Substitutions in a minibinder against a phage protein

The target was a phage protein, or possibly one domain of it, with the sequence: MVIPGANLLRMAFGVIGTQIVRYRKFEQRVKNDQAQYVSMFGEPFDLAASVQRVRRDQYAQFNLEFQRNYVMIFANFDMVDLDRNMAGDQFLWTGRVFQLESQGSWFYQDGWGVCLAVDIGAAKLTDDGKPTF

The starting minibinder had the sequence: HYTREELKELVEELMALYAKQGEESRNQLFLLDFIHRNIDSLSDEKIEKLQPIVEALKEQYKKENQ

In silico complex, binder last:
């Protein structure tokens, strides 16, 4: 039975499963004394999410830059910054840092967010060799 | 009620239909793609649990295109 307003993302999430990613929220960009903009982030935290690579044959369909690597991230978390209307959050996956480039609209309606994110480089390593920001 | 192969065909059909609607259907396309990528690796039990989700996407498309 299909019920209007059902959270389809949550239902699919329950069937297919999740993983834990290290996530940080973009908070603001500030200008230092040398007129350089520096991005500021909140403290990292663990987020239950599903991260899926975007296939190269889908890049044209989604109007993505072919020289970059994109993923989709699905989470029960508001990844949209409505106050600034800006995506900038980051997460660690597979030893890489990904930065959000699109916003999921389903969170406020369905309780789940979905966003595109792009690989912006290798994660730093702790002394024990674990990926970190 | 669909077999795994019938469900996969339905998901592919819905992806093609939603793609014609452009940017406004991007979330539905991502969800369908998420399902599509996992169909071949999921157990039969989990395939049964996907049935109502795919049916809901089909009904949503029909409402939006009446």
């Amino acid at each position: 039975m299909v019920i209007p307003g059902a959270n389809l993302l949550r239902m699919a999430f329950g069937v297919i499963g999740t993983q834990i990613v290290r996530y940080r929220k973009f908070e603001q960009r500030v200008k230092n004394d040398q007129a350089q903009y520096v991005s500021m982030f909140g403290e990292p935290f663990d987020l239950a999410a599903s991260v899926q690579r975007v296939r190269r044959d889908q890049y044209a369909q989604f109007n993505l830059e072919f020289q970059r690597n994109y993923v989709m991230i699905f989470a029960n978390f508001d990844m949209v910054d409505l106050d600034r209307n800006m995506a900038g959050d980051q997460f660690l996956w597979t030893g890489r840092v990904f930065q959000l480039e699109s916003q999921g609209s389903w969170f406020y309606q369905d309780g789940w967010g979905v966003c595109l994110a792009v690989d912006i480089g290798a994660a730093k390593l702790t002394d024990d060799g674990k990926p970190t920001f | 009620h669909y077999t795994r192969e019938e469900l996969k065909e339905l998901v592919e059909e819905l992806m093609a239909l939603y793609a014609k609607q452009g940017e406004e259907s991007r979330n539905q396309l991502f969800l369908l793609d998420f399902i599509h990528r996992n169909i071949d690796s999921l157990s039969d039990e989990k395939i049964e649990k996907l049935q109502p989700i795919v049916e809901a996407l089909k009904e949503q498309y029909k409402k939006e295109n009446q």

All structures and binding effects described here were computed, and none was measured.

1. A19E+F34W gave a predicted gain over the starting design. In the binder's second helix, F34 had rested against target A12, I16, S50, Q52 and F74. W34 met target V15, I16 and Q52 and hydrogen-bonded to Q52, a plausible benefit of a ring that is both hydrophobic and a hydrogen-bond donor. In the first helix, A19 had grazed target Q61, while E19 made no steady contact. The binder shifted, bringing its loop residues E23 and E24 onto target W106, with a hydrogen bond from the E23 backbone, but giving up the salt bridge from its D33 to target R55. The substitutions could not be credited separately, and both were carried forward in the current lead.

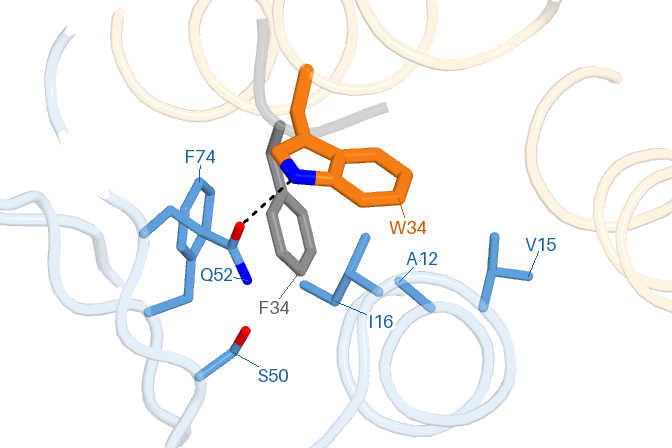
F34W with target A12, V15, I16, S50, Q52 and F74, showing the old side chain in gray, the new one in orange and target residues in blue. In every panel, a dashed line is a polar contact in that particular model; the text follows the consensus of the predictions, so the two can differ.

2. D33R+K49T was predicted to weaken binding greatly. In the current lead, D33 of the second helix hydrogen-bonded to target Q58, and K49 of the third only brushed target G14 and V15. The altered binder could not be placed reliably, so its contacts were unknown. An arginine close to target R55 may have been repelled, though K49T could also have contributed. Neither was kept.

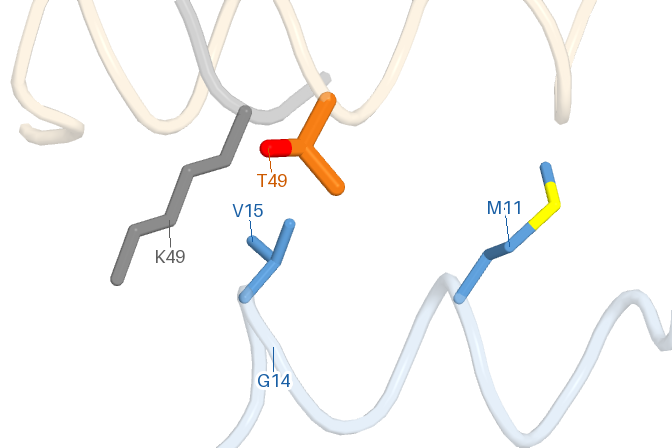
K49T beside target M11, G14 and V15.

3. With K46R, predicted binding was reduced. Lysine at this third-helix position lay against target V15 and hydrogen-bonded to its backbone, and arginine did the same. Since the positive charge was also preserved, neither charge nor contacts explained the loss. The current lead kept K46.

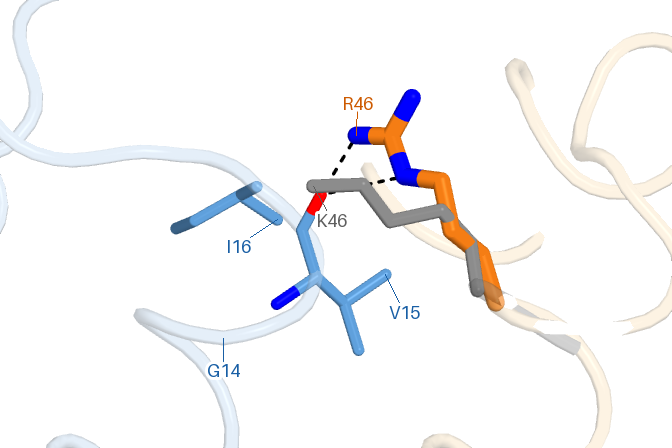
K46R beside target G14, V15 and I16.

4. R26L+L31F brought a large predicted loss. Both sites lay in the binder's second helix, where R26 had hydrogen-bonded to the backbone of target V114 and L31 had fitted among target L8, A12 and W112. No dependable model of the new complex emerged. A leucine side chain cannot donate a hydrogen bond, and phenylalanine may have been too bulky for the space at position 31, but these effects could not be separated. The pair was dropped.

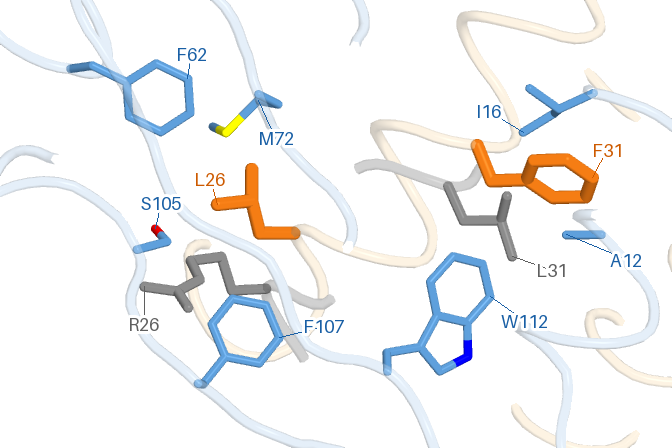
R26L+L31F with target A12, I16, F62, M72 and W112.

5. The modelled interface deteriorated sharply with E24D+K49H. In the binder's loop, D24 retained the backbone hydrogen bond that E24 had made to target Q109, but no longer lay against target W106. Binder H49, like the lysine before it, only skimmed target G14 and V15. The loop therefore seemed the likelier cause: aspartate has the charge of glutamate but one less methylene to lay against an aromatic ring. The current lead stood.

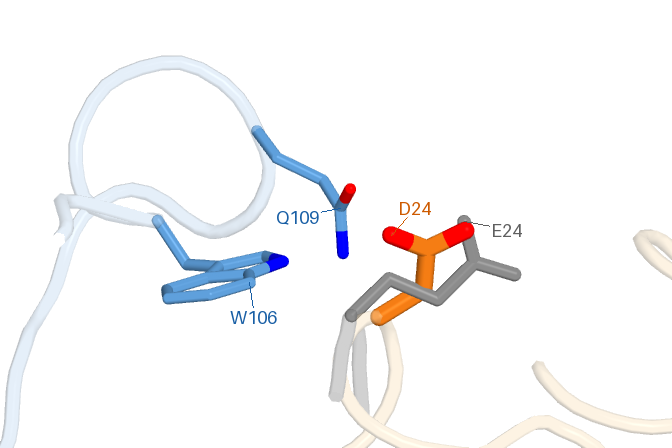
E24D with target W106 and Q109.

6. Predicted binding was improved by L29Y+R37N, both in the second helix. Binder R37 had pressed against target R55, placing like charges together; N37 stayed in contact and formed a hydrogen bond with it. Binder Y29 just reached target Q61, where leucine had lacked a steady partner, and binder R26 lost its bond to the backbone of target V114. Relief of repulsion was a reasonable explanation, although R37N was not tested alone. This design became the current lead.

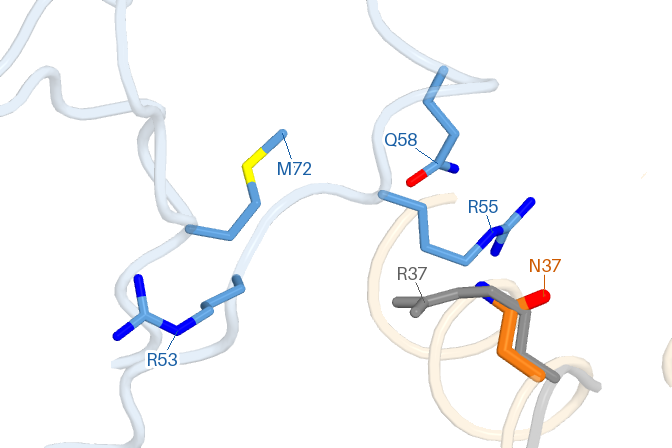
R37N with target R53, R55, Q58 and M72.

7. E12R+N27E greatly reduced predicted binding. Position 12, in the first helix, had no steady target contact in either form. Binder N27, in the second, had nestled against target W112, G113 and V114, hydrogen-bonding to target D110 and to the backbone of W112 and V114. E27 touched only target F107, the binder shifted, and its loop left target W106. Glutamate is longer and lacks the amide's donor group, which probably made it a poor match for this site. The design was set aside.

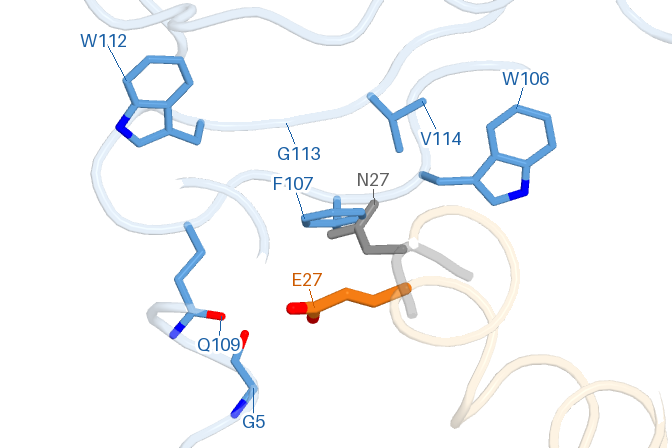
N27E among target W106, F107, W112, G113 and V114.

8. For Y29H+K46T, the predicted loss was large. Binder Y29 had made only glancing contact with target Q61, whereas binder K46 had lain along target V15 and bonded to its backbone. Threonine may have been too short to do the same, but without a trustworthy placement of the new binder the cause remained uncertain. The current lead was retained.

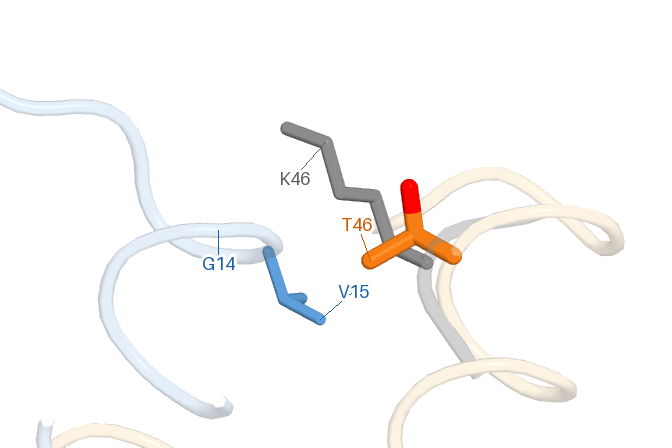
K46T next to target G14 and V15.

9. N37Q+I53F was predicted to weaken binding markedly. Binder Q37 still touched target R55 but lacked asparagine's hydrogen bond. In the third helix, F53 met the same target residues as isoleucine had: L8, M11 and A12. Farther away, binder L31 gained contact with target L9 and F74, while the binder's loop lost its hold on target W106 and Q109. The larger side chains may have changed how the helices sat, at the loop's expense. Neither was adopted.

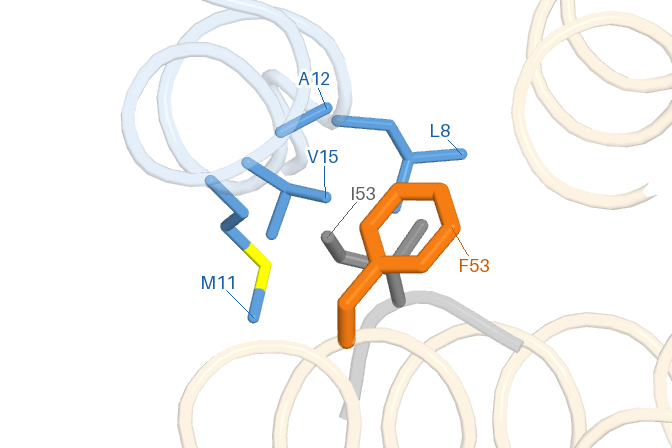
I53F with target L8, M11, A12 and V15.

10. N38S produced a predicted gain. In the current lead, N38 of the second helix had no steady target contact, whereas serine settled against target I16. Elsewhere, binder E19 gained packing and a hydrogen bond with target Q61, and binder Y29 reached target F62. Binder E24, R26 and L31 gave up contacts with target Q109, W106 and A12, respectively. The gain belonged to this one substitution, perhaps because a smaller side chain let the helix seat more closely. S38 joined the current lead.

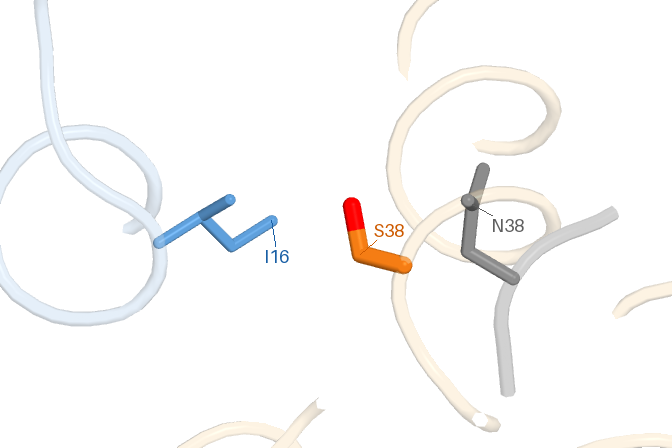
N38S next to target I16.

11. R26W+I47V left predicted binding essentially unchanged. Binder R26 had by now formed hydrogen bonds to target Q103 and to the backbone of target G104 and V114. W26 kept a bond to V114 and lay against target F62, M72 and V114, so hydrophobic packing may have compensated for the lost polar contacts. Position 47, in the third helix, had no steady partner before or after. The current lead was not replaced.

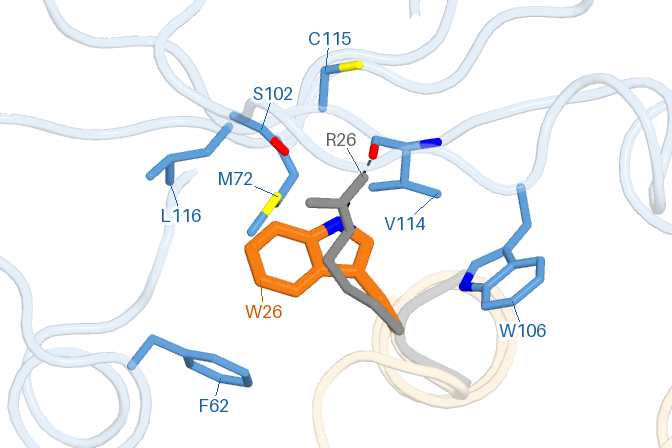
R26W among target F62, M72, W106 and V114.

12. With Q28L+L50Y, the modelled interface deteriorated greatly. In the second helix, L28 found target W112, where glutamine had made no steady contact. In the third, Y50 covered target V15 and I16 as leucine had. Binder R26 and F30 gained contact with target W106, but the bond from binder E23 to W106 disappeared, as did the packing of binder E19 and N27 against target Q61 and V114. Either the added contact or the bulkier ring may have unsettled the fit. Both were discarded.

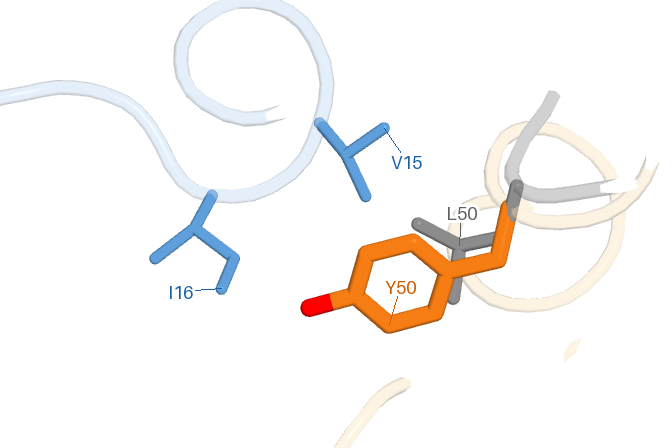
L50Y beside target V15 and I16.

13. A large predicted loss followed L31Q+L50M. Binder Q31 kept target W112 but lost L8, and binder M50 kept target V15 but lost I16. New hydrogen bonds from binder W34 and N37 to the target's S50 and Q52 region did not compensate, and binder E23 again lost its bond to target W106. The branched, nonpolar leucines probably suited the target's hydrophobic helix better than a polar amide or a flexible methionine. Both leucines stayed.

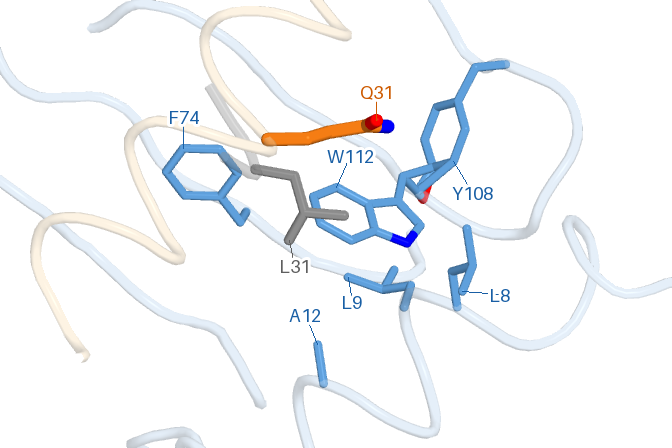
L31Q with target L8, L9, A12 and W112.

14. Y29L+W34F, which restored two starting residues, strongly reduced predicted binding. Binder L29 lost tyrosine's contact with target F62. In the current lead, W34 occupied a pocket formed by target L9, A12, F13, I16, S50, Q52 and F74; F34 sat there too but fell short of L9. Binder E19 also parted from target Q61, and the E23 bond to target W106 broke. Both smaller side chains may have fitted less fully, though their shares of the loss were unknown. The current lead remained.

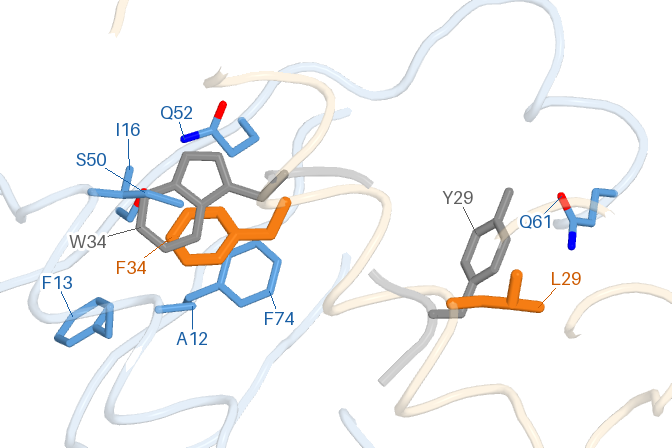
Y29L+W34F with target A12, F13, I16, Q52, Q61 and F74.

15. N27E+W34F was predicted to weaken binding severely. Binder E27 exchanged asparagine's contacts with target W112 and V114 for one with F107, and binder F34 missed target L9 and A12. The hydrogen bond from the binder's loop to target W106 was lost as well. Each substitution had already appeared in a design with a large predicted loss, but never alone, so neither could take sole blame. They were not carried forward.

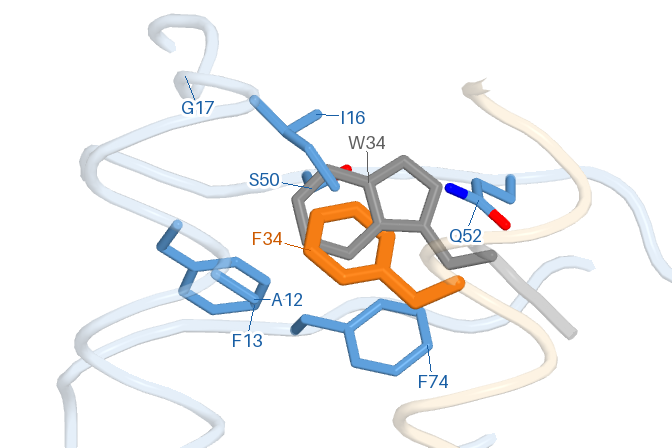
W34F among target A12, F13, I16, S50, Q52 and F74.

16. Predicted binding was much reduced by E24V+N27L. Binder V24 lost glutamate's contact with target W106, and the neighboring E23 backbone bond went too. Binder L27 touched target Y108 and V114, but gave up W112 and the hydrogen bond to the V114 backbone. Leucine is close to asparagine in size, which suggested that the amide mattered, although the loop substitution could also have caused the loss. The current lead was unchanged.

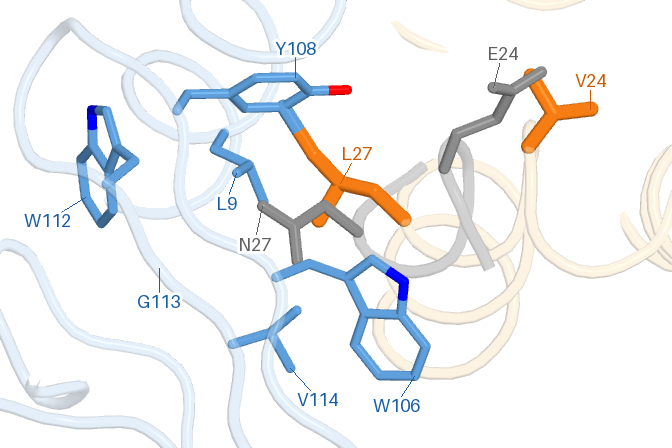
E24V+N27L with target W106, Y108, W112 and V114.

17. L31K+D33F led to a large predicted loss. Binder K31 left target L8 and W112 to touch L9 and form a salt bridge with target D110. Binder D33 had held a salt bridge with target R55 and a hydrogen bond with Q58, while F33 lay against target F62 and M72 instead. The binder shifted toward target I3 and P4, and its E19 and E23 lost their bonds to target Q61 and W106. The new pairings were chemically reasonable but apparently came at the cost of the wider fit. Neither substitution was retained.

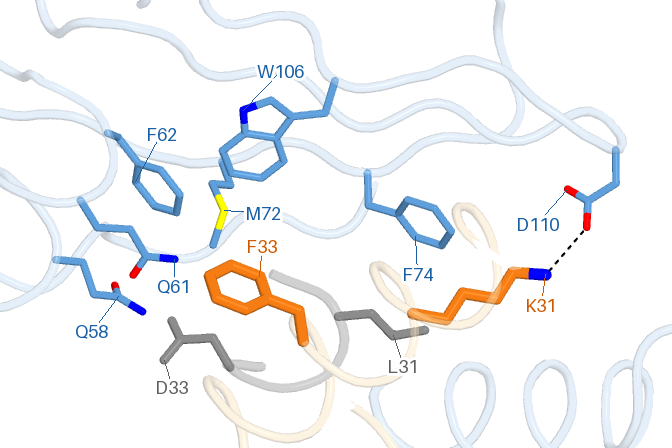
L31K+D33F with target Q58, F62, M72, W106 and D110.

18. The modelled interface deteriorated substantially with N27Q+L42P. Binder Q27 still lay against target W112 and V114, but bonded to the backbone of target Q109 and W112 instead of V114. In the loop before the third helix, P42 lost leucine's contact with target I16. The bond from binder E23 to target W106 also vanished. The longer amide may have displaced the nearby loop, or proline may have constrained the backbone unfavorably. The current lead stood.

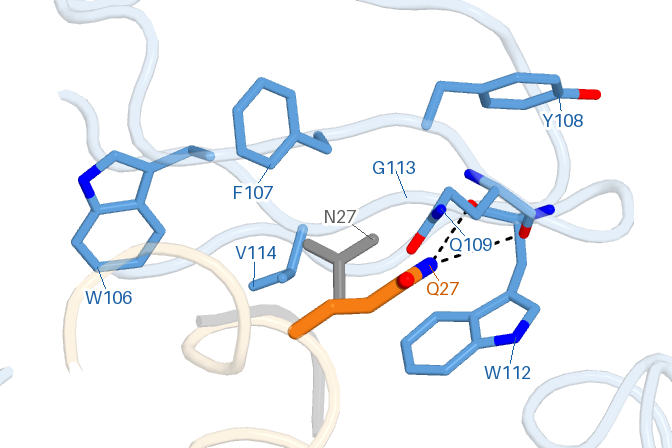
N27Q among target W106, Q109, W112 and V114.

The best design overall was design 10, which carried A19E+L29Y+F34W+R37N+N38S. It showed a large predicted gain over the start, and its interface was modelled with confidence.

Its sequence was: HYTREELKELVEELMALYEKQGEESRNQYFLLDWIHNSIDSLSDEKIEKLQPIVEALKEQYKKENQ

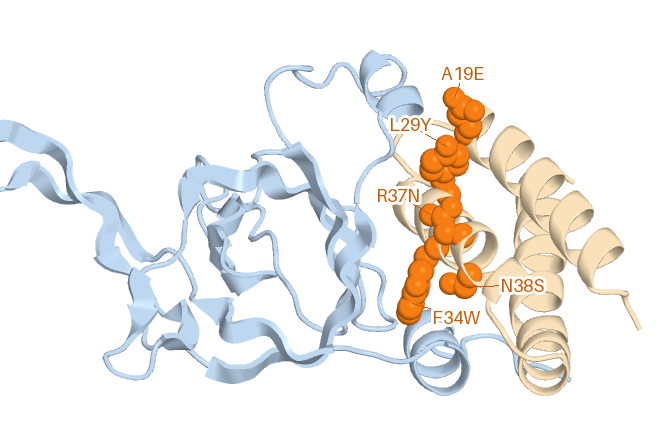
The whole final complex, with the target in pale blue, the binder in pale orange and the side chains that differ from the start as orange spheres.

Against this target, the predictions favored a hydrophobic center on the binder's second helix: tryptophan at 34 in the pocket around target F13, I16 and F74, aromatic rings at 29 and 30 against target F62, and leucine at 31 between target L8 and W112. Binder L42, L50, I53, A56 and L57 continued this surface along the target helix from L8 to I16. A small serine at binder position 38, beside target I16, gave the only predicted gain traceable to a single substitution; most other preferences were inferred from pairs or from contacts alone.

Around that center, the predictions favored polar side chains of particular length and charge. These were asparagine at binder position 27 for the backbone of target V114, glutamate at 19 for target Q61, aspartate at 33 and a neutral asparagine at 37 near target R55, and lysine rather than arginine at 46 by target V15. Position 26 appeared to accept either arginine or tryptophan. The binder's E23 and E24 were best left against target W106, since every design that lost the E23 backbone bond showed a large predicted loss. The changes to avoid, as far as paired substitutions could show, were replacing binder N27, D33 or L31, shortening E24 or W34, and putting aromatic bulk at 50 or 53, even where new contacts appeared in exchange.